# Fitting a helical minibinder to a flavohemoprotein

The binder covered a largely helical surface of an actinomycete flavohemoprotein, rich in methionine, leucine and aromatic side chains, with a few charged residues among them. It was a 72-residue minibinder that made most of its contacts through its first helix, backed by a second.

Target sequence: MDKKLLEDSLGIIDLPDDGLTVHFYDILFERYPQVKPMFTRDTRLQAAMLRTAVVSVVDHLDDEDWLTADLGALGRRHADLGVTEPMYAAVAECMIAAMAEIGGSRWTADMTAAWTEALTAVASLMLAGYPASEETSGAA

Starting binder: GNFNLSSNNPEAALAFMYGLYDILKFVFDKLAEEAKESGDEEEMEELEEYEEFLEEMEEDLEEMMEEIEESQ

In silico complex, binder last:
């Protein structure tokens, strides 16, 4: 993962409020209007929370203890709730689309690739906690 | 892919929302632990608003799950 490129791209799209995450929600609701009623509460608070979460994950991308132990446990919970692999891709698509729209001409294909790699890596760590590995490991 | 979150699939929408809730709660629980350890009272006050939001979000998700079960 190119953490420097991720950090640099956040600097390009640094908005005074939580504009990135507000734009992410706009894209999410356009593509998946069914989830919009679940976000009827304070949208500024929702945006601030998601921005904080994105920054925190980026800050810990090279902290293997933080990522591996906690993301695997979260993945197992997501599997119990029925969260599927395409749902991780949907979140990543919306976030990257929001960043690219805000960054405009300053947003590069290398930035898209770096964020795709980072979000795919996070999703992979969560998917590794899914119970399908118990049946597969039993075969091994 | 995209049909997992389609407007006509409330089970997929609910699963997505639980996933988002879990990620947010995971991050904010860690931030709350750090704020308590450092004694940062300003941070703890900010985190209280977020924690309240997460509690309300969880209640909304439980209600939505009951509605989906009733509609089946």
């Amino acid at each position: 993962m190119d953490k420097k490129l991720l950090e640099d791209s956040l600097g390009i799209i640094d908005l005074p409020d939580d504009g990135l995450t507000v734009h992410f929600y706009d894209i999410l609701f356009e593509r998946y209007p069914q989830v919009k009623p679940m976000f009827t509460r304070d949208t500024r608070l929702q945006a601030a929370m998601l921005r904080t979460a994105v920054v925190s994950v980026v800050d810990h991308l090279d902290d293997e203890d933080w990522l591996t132990a906690d993301l695997g446990a979260l993945g197992r919970r997501h599997a119990d709730l029925g969260v599927t692999e395409p749902m991780y891709a949907a979140v990543a698509e919306c976030m990257i689309a929001a960043m690219a729209e805000i960054g405009g001409s300053r947003w590069t294909a290398d930035m898209t690739a770096a964020w795709t790699e980072a979000l795919t890596a996070v999703a992979s760590l969560m998917l590794a906690g899914y119970p399908a590995s118990e049946e597969t490991s039993g075969a091994a | 892919g995209n049909f997992n979150l389609s407007s006509n699939n409330p089970e997929a929408a609910l699963a997505f929302m639980y996933g988002l809730y879990d990620i947010l709660k995971f991050v904010f629980d860690k931030l709350a632990e750090e704020a308590k350890e450092s004694g940062d009272e300003e941070e703890m006050e900010e985190l209280e608003e977020y924690e309240e939001f997460l509690e309300e979000m969880e209640e909304d998700l439980e209600e939505m799950m009951e509605e989906i079960e009733e509609s089946q």

All structures and binding outcomes here were computed, not measured. Each step edited the working design, the best so far. Edited residues are the binder's, and the partners they touch are the target's.

## The first helix and its approach

Step 1 combined Ser7→Pro, Ala15→Leu and Leu31→Lys. Loop residue Ser7 had grazed Gln34, Ala15 had rested on Met87, and Leu31 had brushed Thr52. The predicted result was neutral. Leu15 also reached Leu81 and Gly82, and Lys31 settled on Thr52, but the added packing brought no evident benefit.

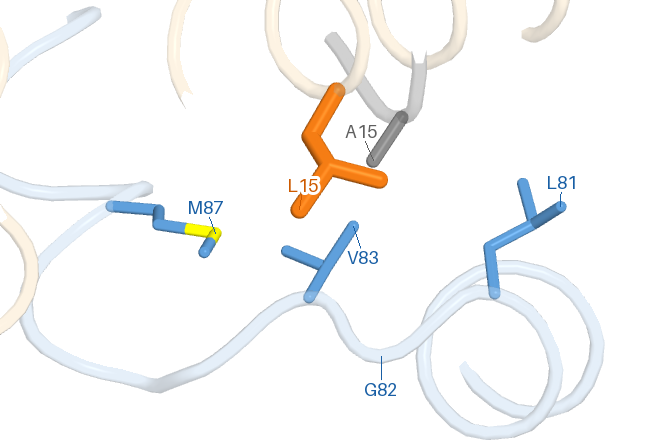
Ala15→Leu near target Leu81, Gly82, Val83 and Met87, with the old side chain gray, the new one orange and target residues blue. Only one of the repeated predictions is pictured each time, with dashes for its possible hydrogen bonds; the discussion ignores those that don't recur across predictions.

Step 2 made Pro10→Ala, where the proline had lain against Gln34. Predicted binding strength stayed level with the working design. Ala10 only skimmed Met38, while the binder's Asn9 took up Gln34, perhaps compensating.

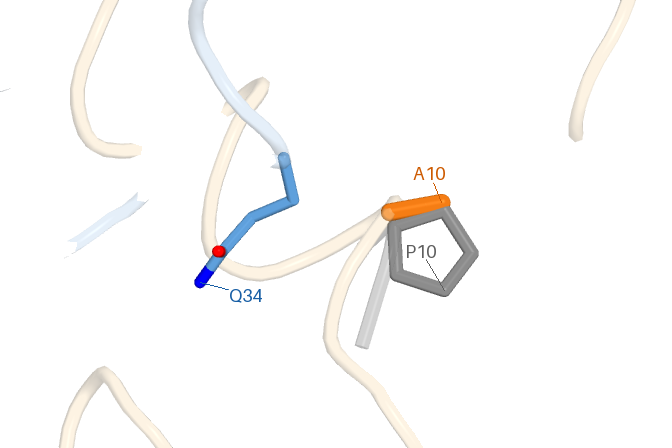
Pro10→Ala beside target Gln34.

Step 3 made Phe26→Trp, replacing a ring that had packed against Trp66 and Asp70. The edit conferred improved predicted binding and was carried forward. Trp26 kept Trp66, reached Leu67, Leu71 and Leu74, and hydrogen-bonded to the Ala69 backbone. The larger indole probably filled this leucine-lined patch better, and its NH offered a donor that phenylalanine lacks. The binder's Glu34 also gained a hydrogen bond to Trp66, although its Lys30 lost a salt bridge to Asp70.

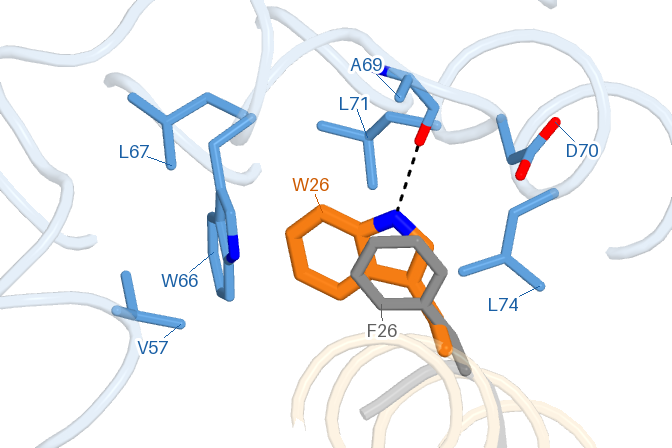
Phe26→Trp among target Trp66, Leu67, Ala69, Leu71 and Leu74.

## The second helix and the Arg41 edge

Step 4 paired Pro10→Val with Glu56→Gln. Pro10 by then only grazed Met38, and Glu56 formed a salt bridge with Arg41. The modelled interface bound no differently. Val10 stayed peripheral, and Gln56 still lay against Arg41 without the charge pairing, suggesting that this bridge was dispensable.

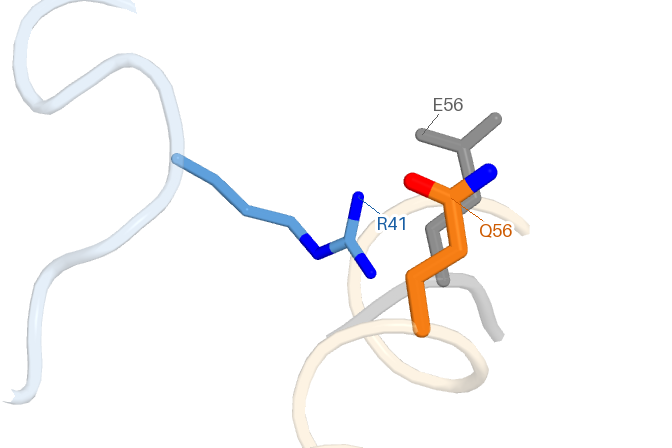
Glu56→Gln beside target Arg41.

Step 5 brought Asn4→Phe, Tyr50→Met and Asp60→Trp. Asn4, in the loop, had no lasting partner, Tyr50 covered Leu45 and Met49, and Asp60 paired with Arg41. The prediction was a loss of binding. Phe4 found no partner, Met50 kept only Met49, and Trp60 traded the salt bridge for Val35 and Met38. The binder's Phe53 and Glu56 also stopped packing on Arg41, so a loosened second helix may explain the loss.

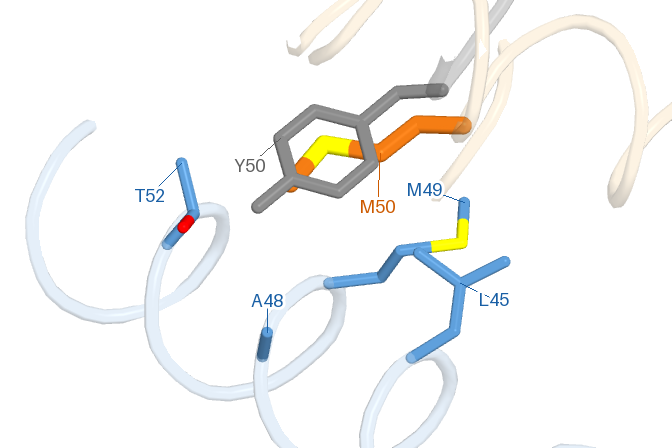
Tyr50→Met near target Leu45, Ala48, Met49 and Thr52.

## The middle of the interface and its flanks

Step 6 made Leu20→Phe, where the leucine had touched Phe39. The variant seemed no different as a binder in the model. Phe20 added Phe24, Tyr25 and Leu50, so this aromatic pocket had room for a ring, though filling it was not enough here.

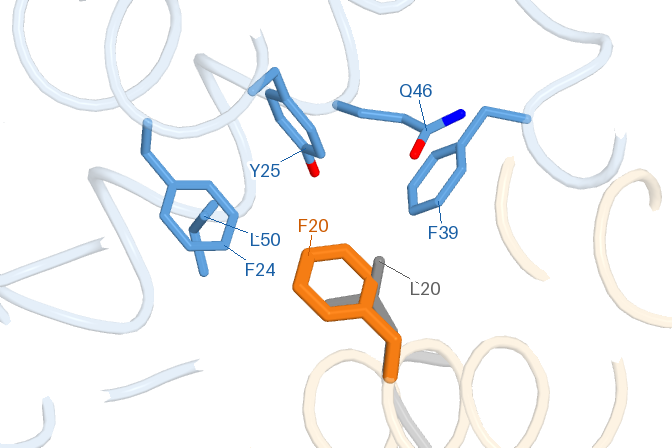
Leu20→Phe among target Phe24, Tyr25, Phe39 and Leu50.

Step 7 combined Met17→Ala, Glu33→Lys and Glu43→Leu. Met17 had packed against Met38 and Phe39, while neither glutamate held a steady contact. The computed result was an improvement, and all three edits were kept. Ala17 retained both partners, the binder's Leu14 and Ala15 gained Met38 and Met87 respectively, and Lys33 and Leu43 stayed clear of the target. A smaller residue 17 may have let the helix settle, but the reduced negative charge could also have mattered.

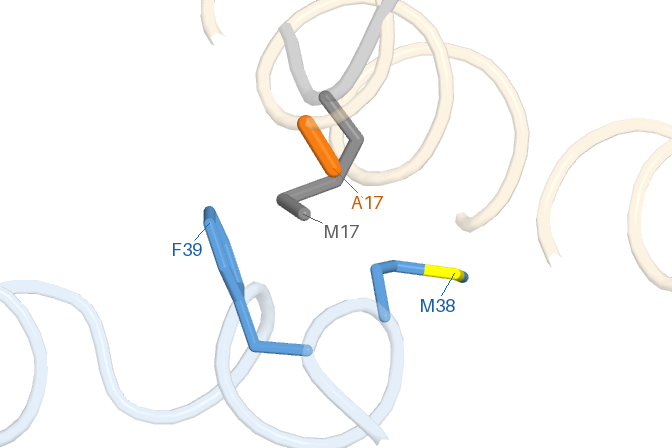
Met17→Ala beside target Met38 and Phe39.

Step 8 paired Phe28→Gln with Glu34→Lys. Phe28 had covered Met49 and Thr52, and Glu34 had hydrogen-bonded to Trp66. Predicted binding strength fell far below the working design. Gln28 lost its hold on the target, and Lys34 merely brushed His60. Losing the nonpolar cover, the hydrogen-bond acceptor or both was the likely cause.

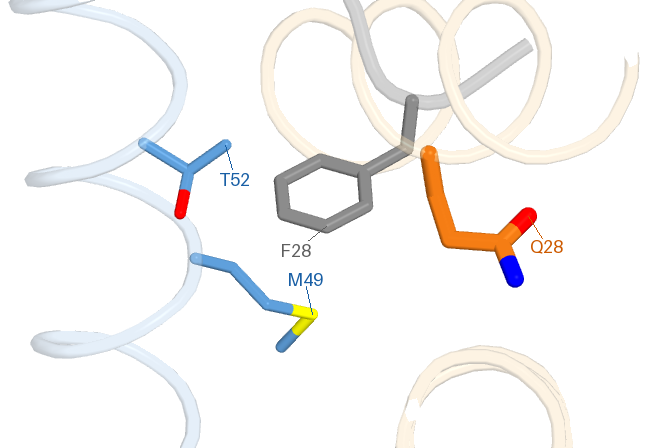
Phe28→Gln near target Met49 and Thr52.

Step 9 made Pro10→Lys, at a position in light contact with Met38. It conferred no change in predicted binding. Lys10 was equally detached, which fitted a rim position indifferent to alanine, valine or lysine.

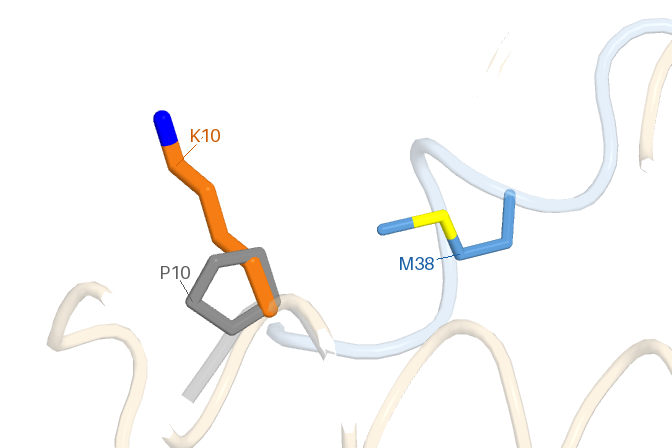
Pro10→Lys near target Met38.

Step 10 joined Pro10→Ala with Ile23→Phe. Pro10 had skimmed Met38, and Ile23 had sat against His78 and Met126. The modelled interface bound about as well as before. Ala10 still skimmed Met38 and Phe23 shifted to Ala53, apparently exchanging one nonpolar contact surface for another.

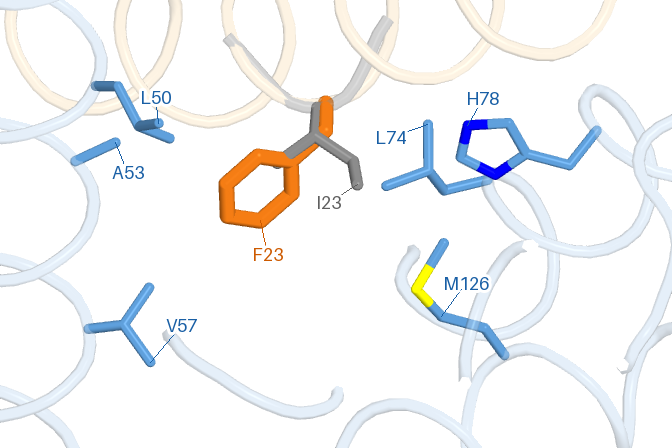
Ile23→Phe among target Ala53, His78 and Met126.

## Around Met38, Phe39 and Leu81

Step 11 brought Phe3→Ala, Ala13→Asn and Tyr18→Arg. Phe3 had no steady partner, Ala13 touched Val35 and Met38, and Tyr18 lay on Leu81. No change in binding was predicted. Ala3 stayed free, Asn13 added Gln34, and Arg18 kept Leu81. The binder's Tyr21 gained Phe39 and a hydrogen bond to Gln46, but its Asp22 left Leu74 and His78, possibly cancelling the gain.

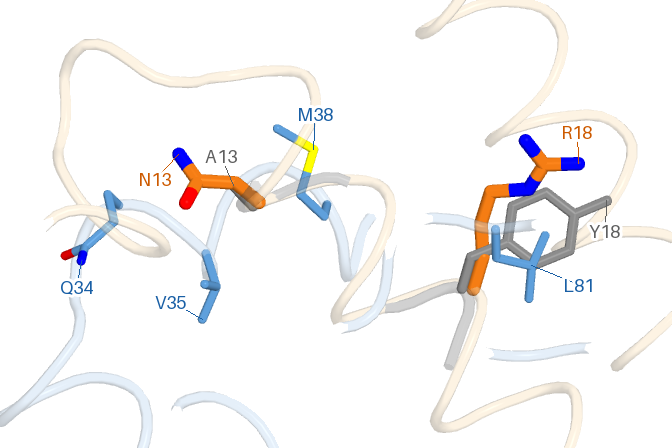
Ala13→Asn and Tyr18→Arg with target Gln34, Val35, Met38 and Leu81.

Step 12 paired Tyr18→Arg with Leu20→Phe. Tyr18 had rested on Leu81, and Leu20 on Tyr25 and Phe39. The modelled variant seemed a stronger binder and became the working design. Arg18 kept Leu81, while Phe20 added Phe24, Leu50 and Val91. The binder's Tyr21 packed on Phe39 and hydrogen-bonded to Gln46 and the Met38 backbone. Neither edit had helped in its earlier setting, so the filled pocket and the newly engaged Tyr21 may have reinforced each other.

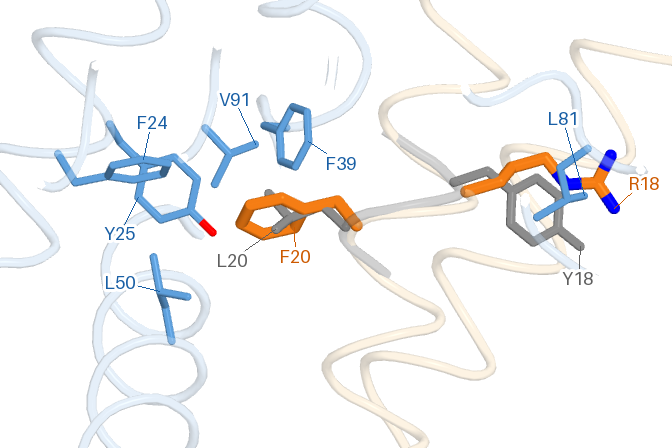
Leu20→Phe and Tyr18→Arg with target Phe24, Tyr25, Phe39, Leu50, Leu81 and Val91.

Step 13 combined Phe16→Leu and Glu56→Gly. Phe16 had nestled among Leu28, Val35, Phe39, Met87 and Val91, and Glu56 had paired with Arg41. The predicted result was a setback. Leu16 no longer reached Leu28 or Phe39, and Gly56 met Arg41 only through its backbone. Since glutamine had been tolerated at 56, an underfilled pocket or glycine's weak helix preference seemed likelier causes than the lost charge.

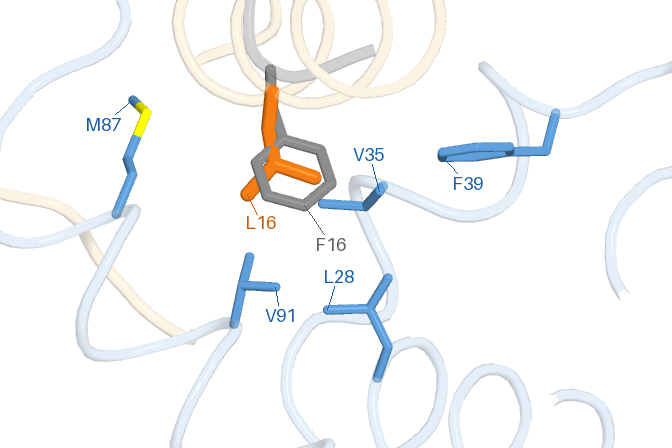
Phe16→Leu among target Leu28, Val35, Phe39, Met87 and Val91.

Step 14 made Ala17→His, Tyr21→Gln and Tyr50→Ala. Ala17 had touched Met38 and Phe39, Tyr21 had linked Met38, Phe39 and Gln46, and Tyr50 had covered Leu45, Met49 and Thr52. Predicted binding strength dropped sharply. His17 kept its partners, but Gln21 only grazed Gln46 and Ala50 retained just Met49. Removing both tyrosines probably cost too much packing and hydrogen bonding, though no edit was isolated.

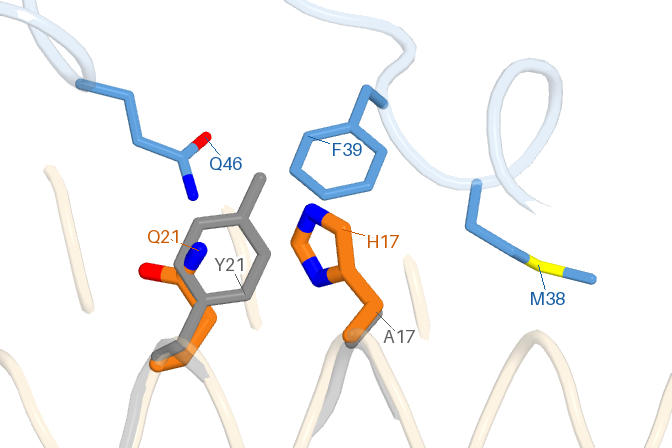
Ala17→His and Tyr21→Gln near target Met38, Phe39 and Gln46.

## Across the first helix's binding face

Step 15 combined Ala12→Tyr, Ala13→His and Phe28→Asn. Ala12 had brushed Met87, Ala13 had touched Gln34 and Val35, and Phe28 had covered Met49, Thr52 and Ala53. The edits conferred diminished predicted binding. Tyr12 packed on Met87 and His13 hydrogen-bonded to Gln34, but Asn28 disengaged. As in step 8, a polar amide seemed a poor substitute for the ring.

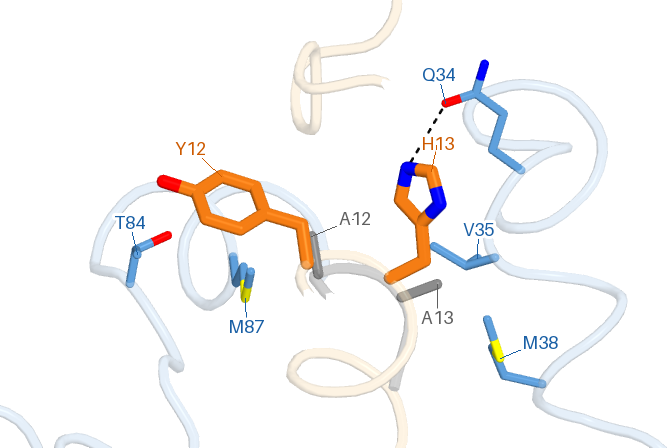
Ala13→His and Ala12→Tyr near target Gln34, Val35, Met38 and Met87.

Step 16 made Leu14→Arg, Phe20→Lys and Tyr21→Leu. Leu14 had lain on Met38, Phe20 had filled the aromatic pocket, and Tyr21 had bonded to Met38 and Gln46. The modelled interface bound worse. Arg14 kept Met38, but Lys20 hardly met the pocket walls and Leu21 lost contact. A charge in a nonpolar pocket and the missing tyrosine hydroxyl were both plausible causes.

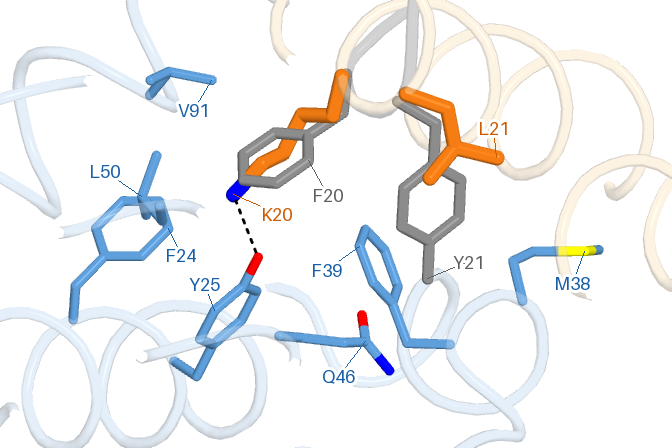
Phe20→Lys and Tyr21→Leu near target Phe24, Tyr25, Met38, Phe39, Gln46 and Leu50.

## What the target wants

The best design came from step 12 and carried Met17→Ala, Tyr18→Arg, Leu20→Phe, Phe26→Trp, Glu33→Lys and Glu43→Leu. It was predicted to bind far better than the start, with a confidently modelled interface.

Final binder: GNFNLSSNNPEAALAFARGFYDILKWVFDKLAKEAKESGDEELMEELEEYEEFLEEMEEDLEEMMEEIEESQ

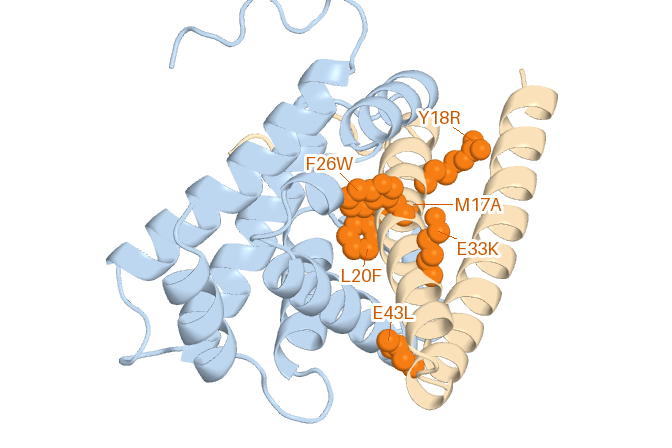
The final complex, with the target pale blue, the binder pale orange and side chains changed from the start as orange spheres.

The predictions favored aromatic side chains along the binder's first helix. Trp26 against the target's Leu71 and Leu74 was the only gain traced to a single edit. Evidence from combined edits supported Phe16 and Phe20 in the pockets around target Phe39 and Val91, Tyr21 bonding to target Met38 and Gln46, and Phe28 over target Met49.

The favored design also had a small residue at binder position 17, Arg18 on target Leu81, and Glu34 accepting a hydrogen bond from target Trp66. On its second helix, Tyr50 covered target Leu45 and Met49, and Asp60 paired with target Arg41. Binder position 10 tolerated varied side chains, and position 56 did not need its charge.

The predictions argued against polar residues at binder position 28, lysine at 20, and smaller replacements at 16, 21 or 50, although each of these was tried only alongside other edits.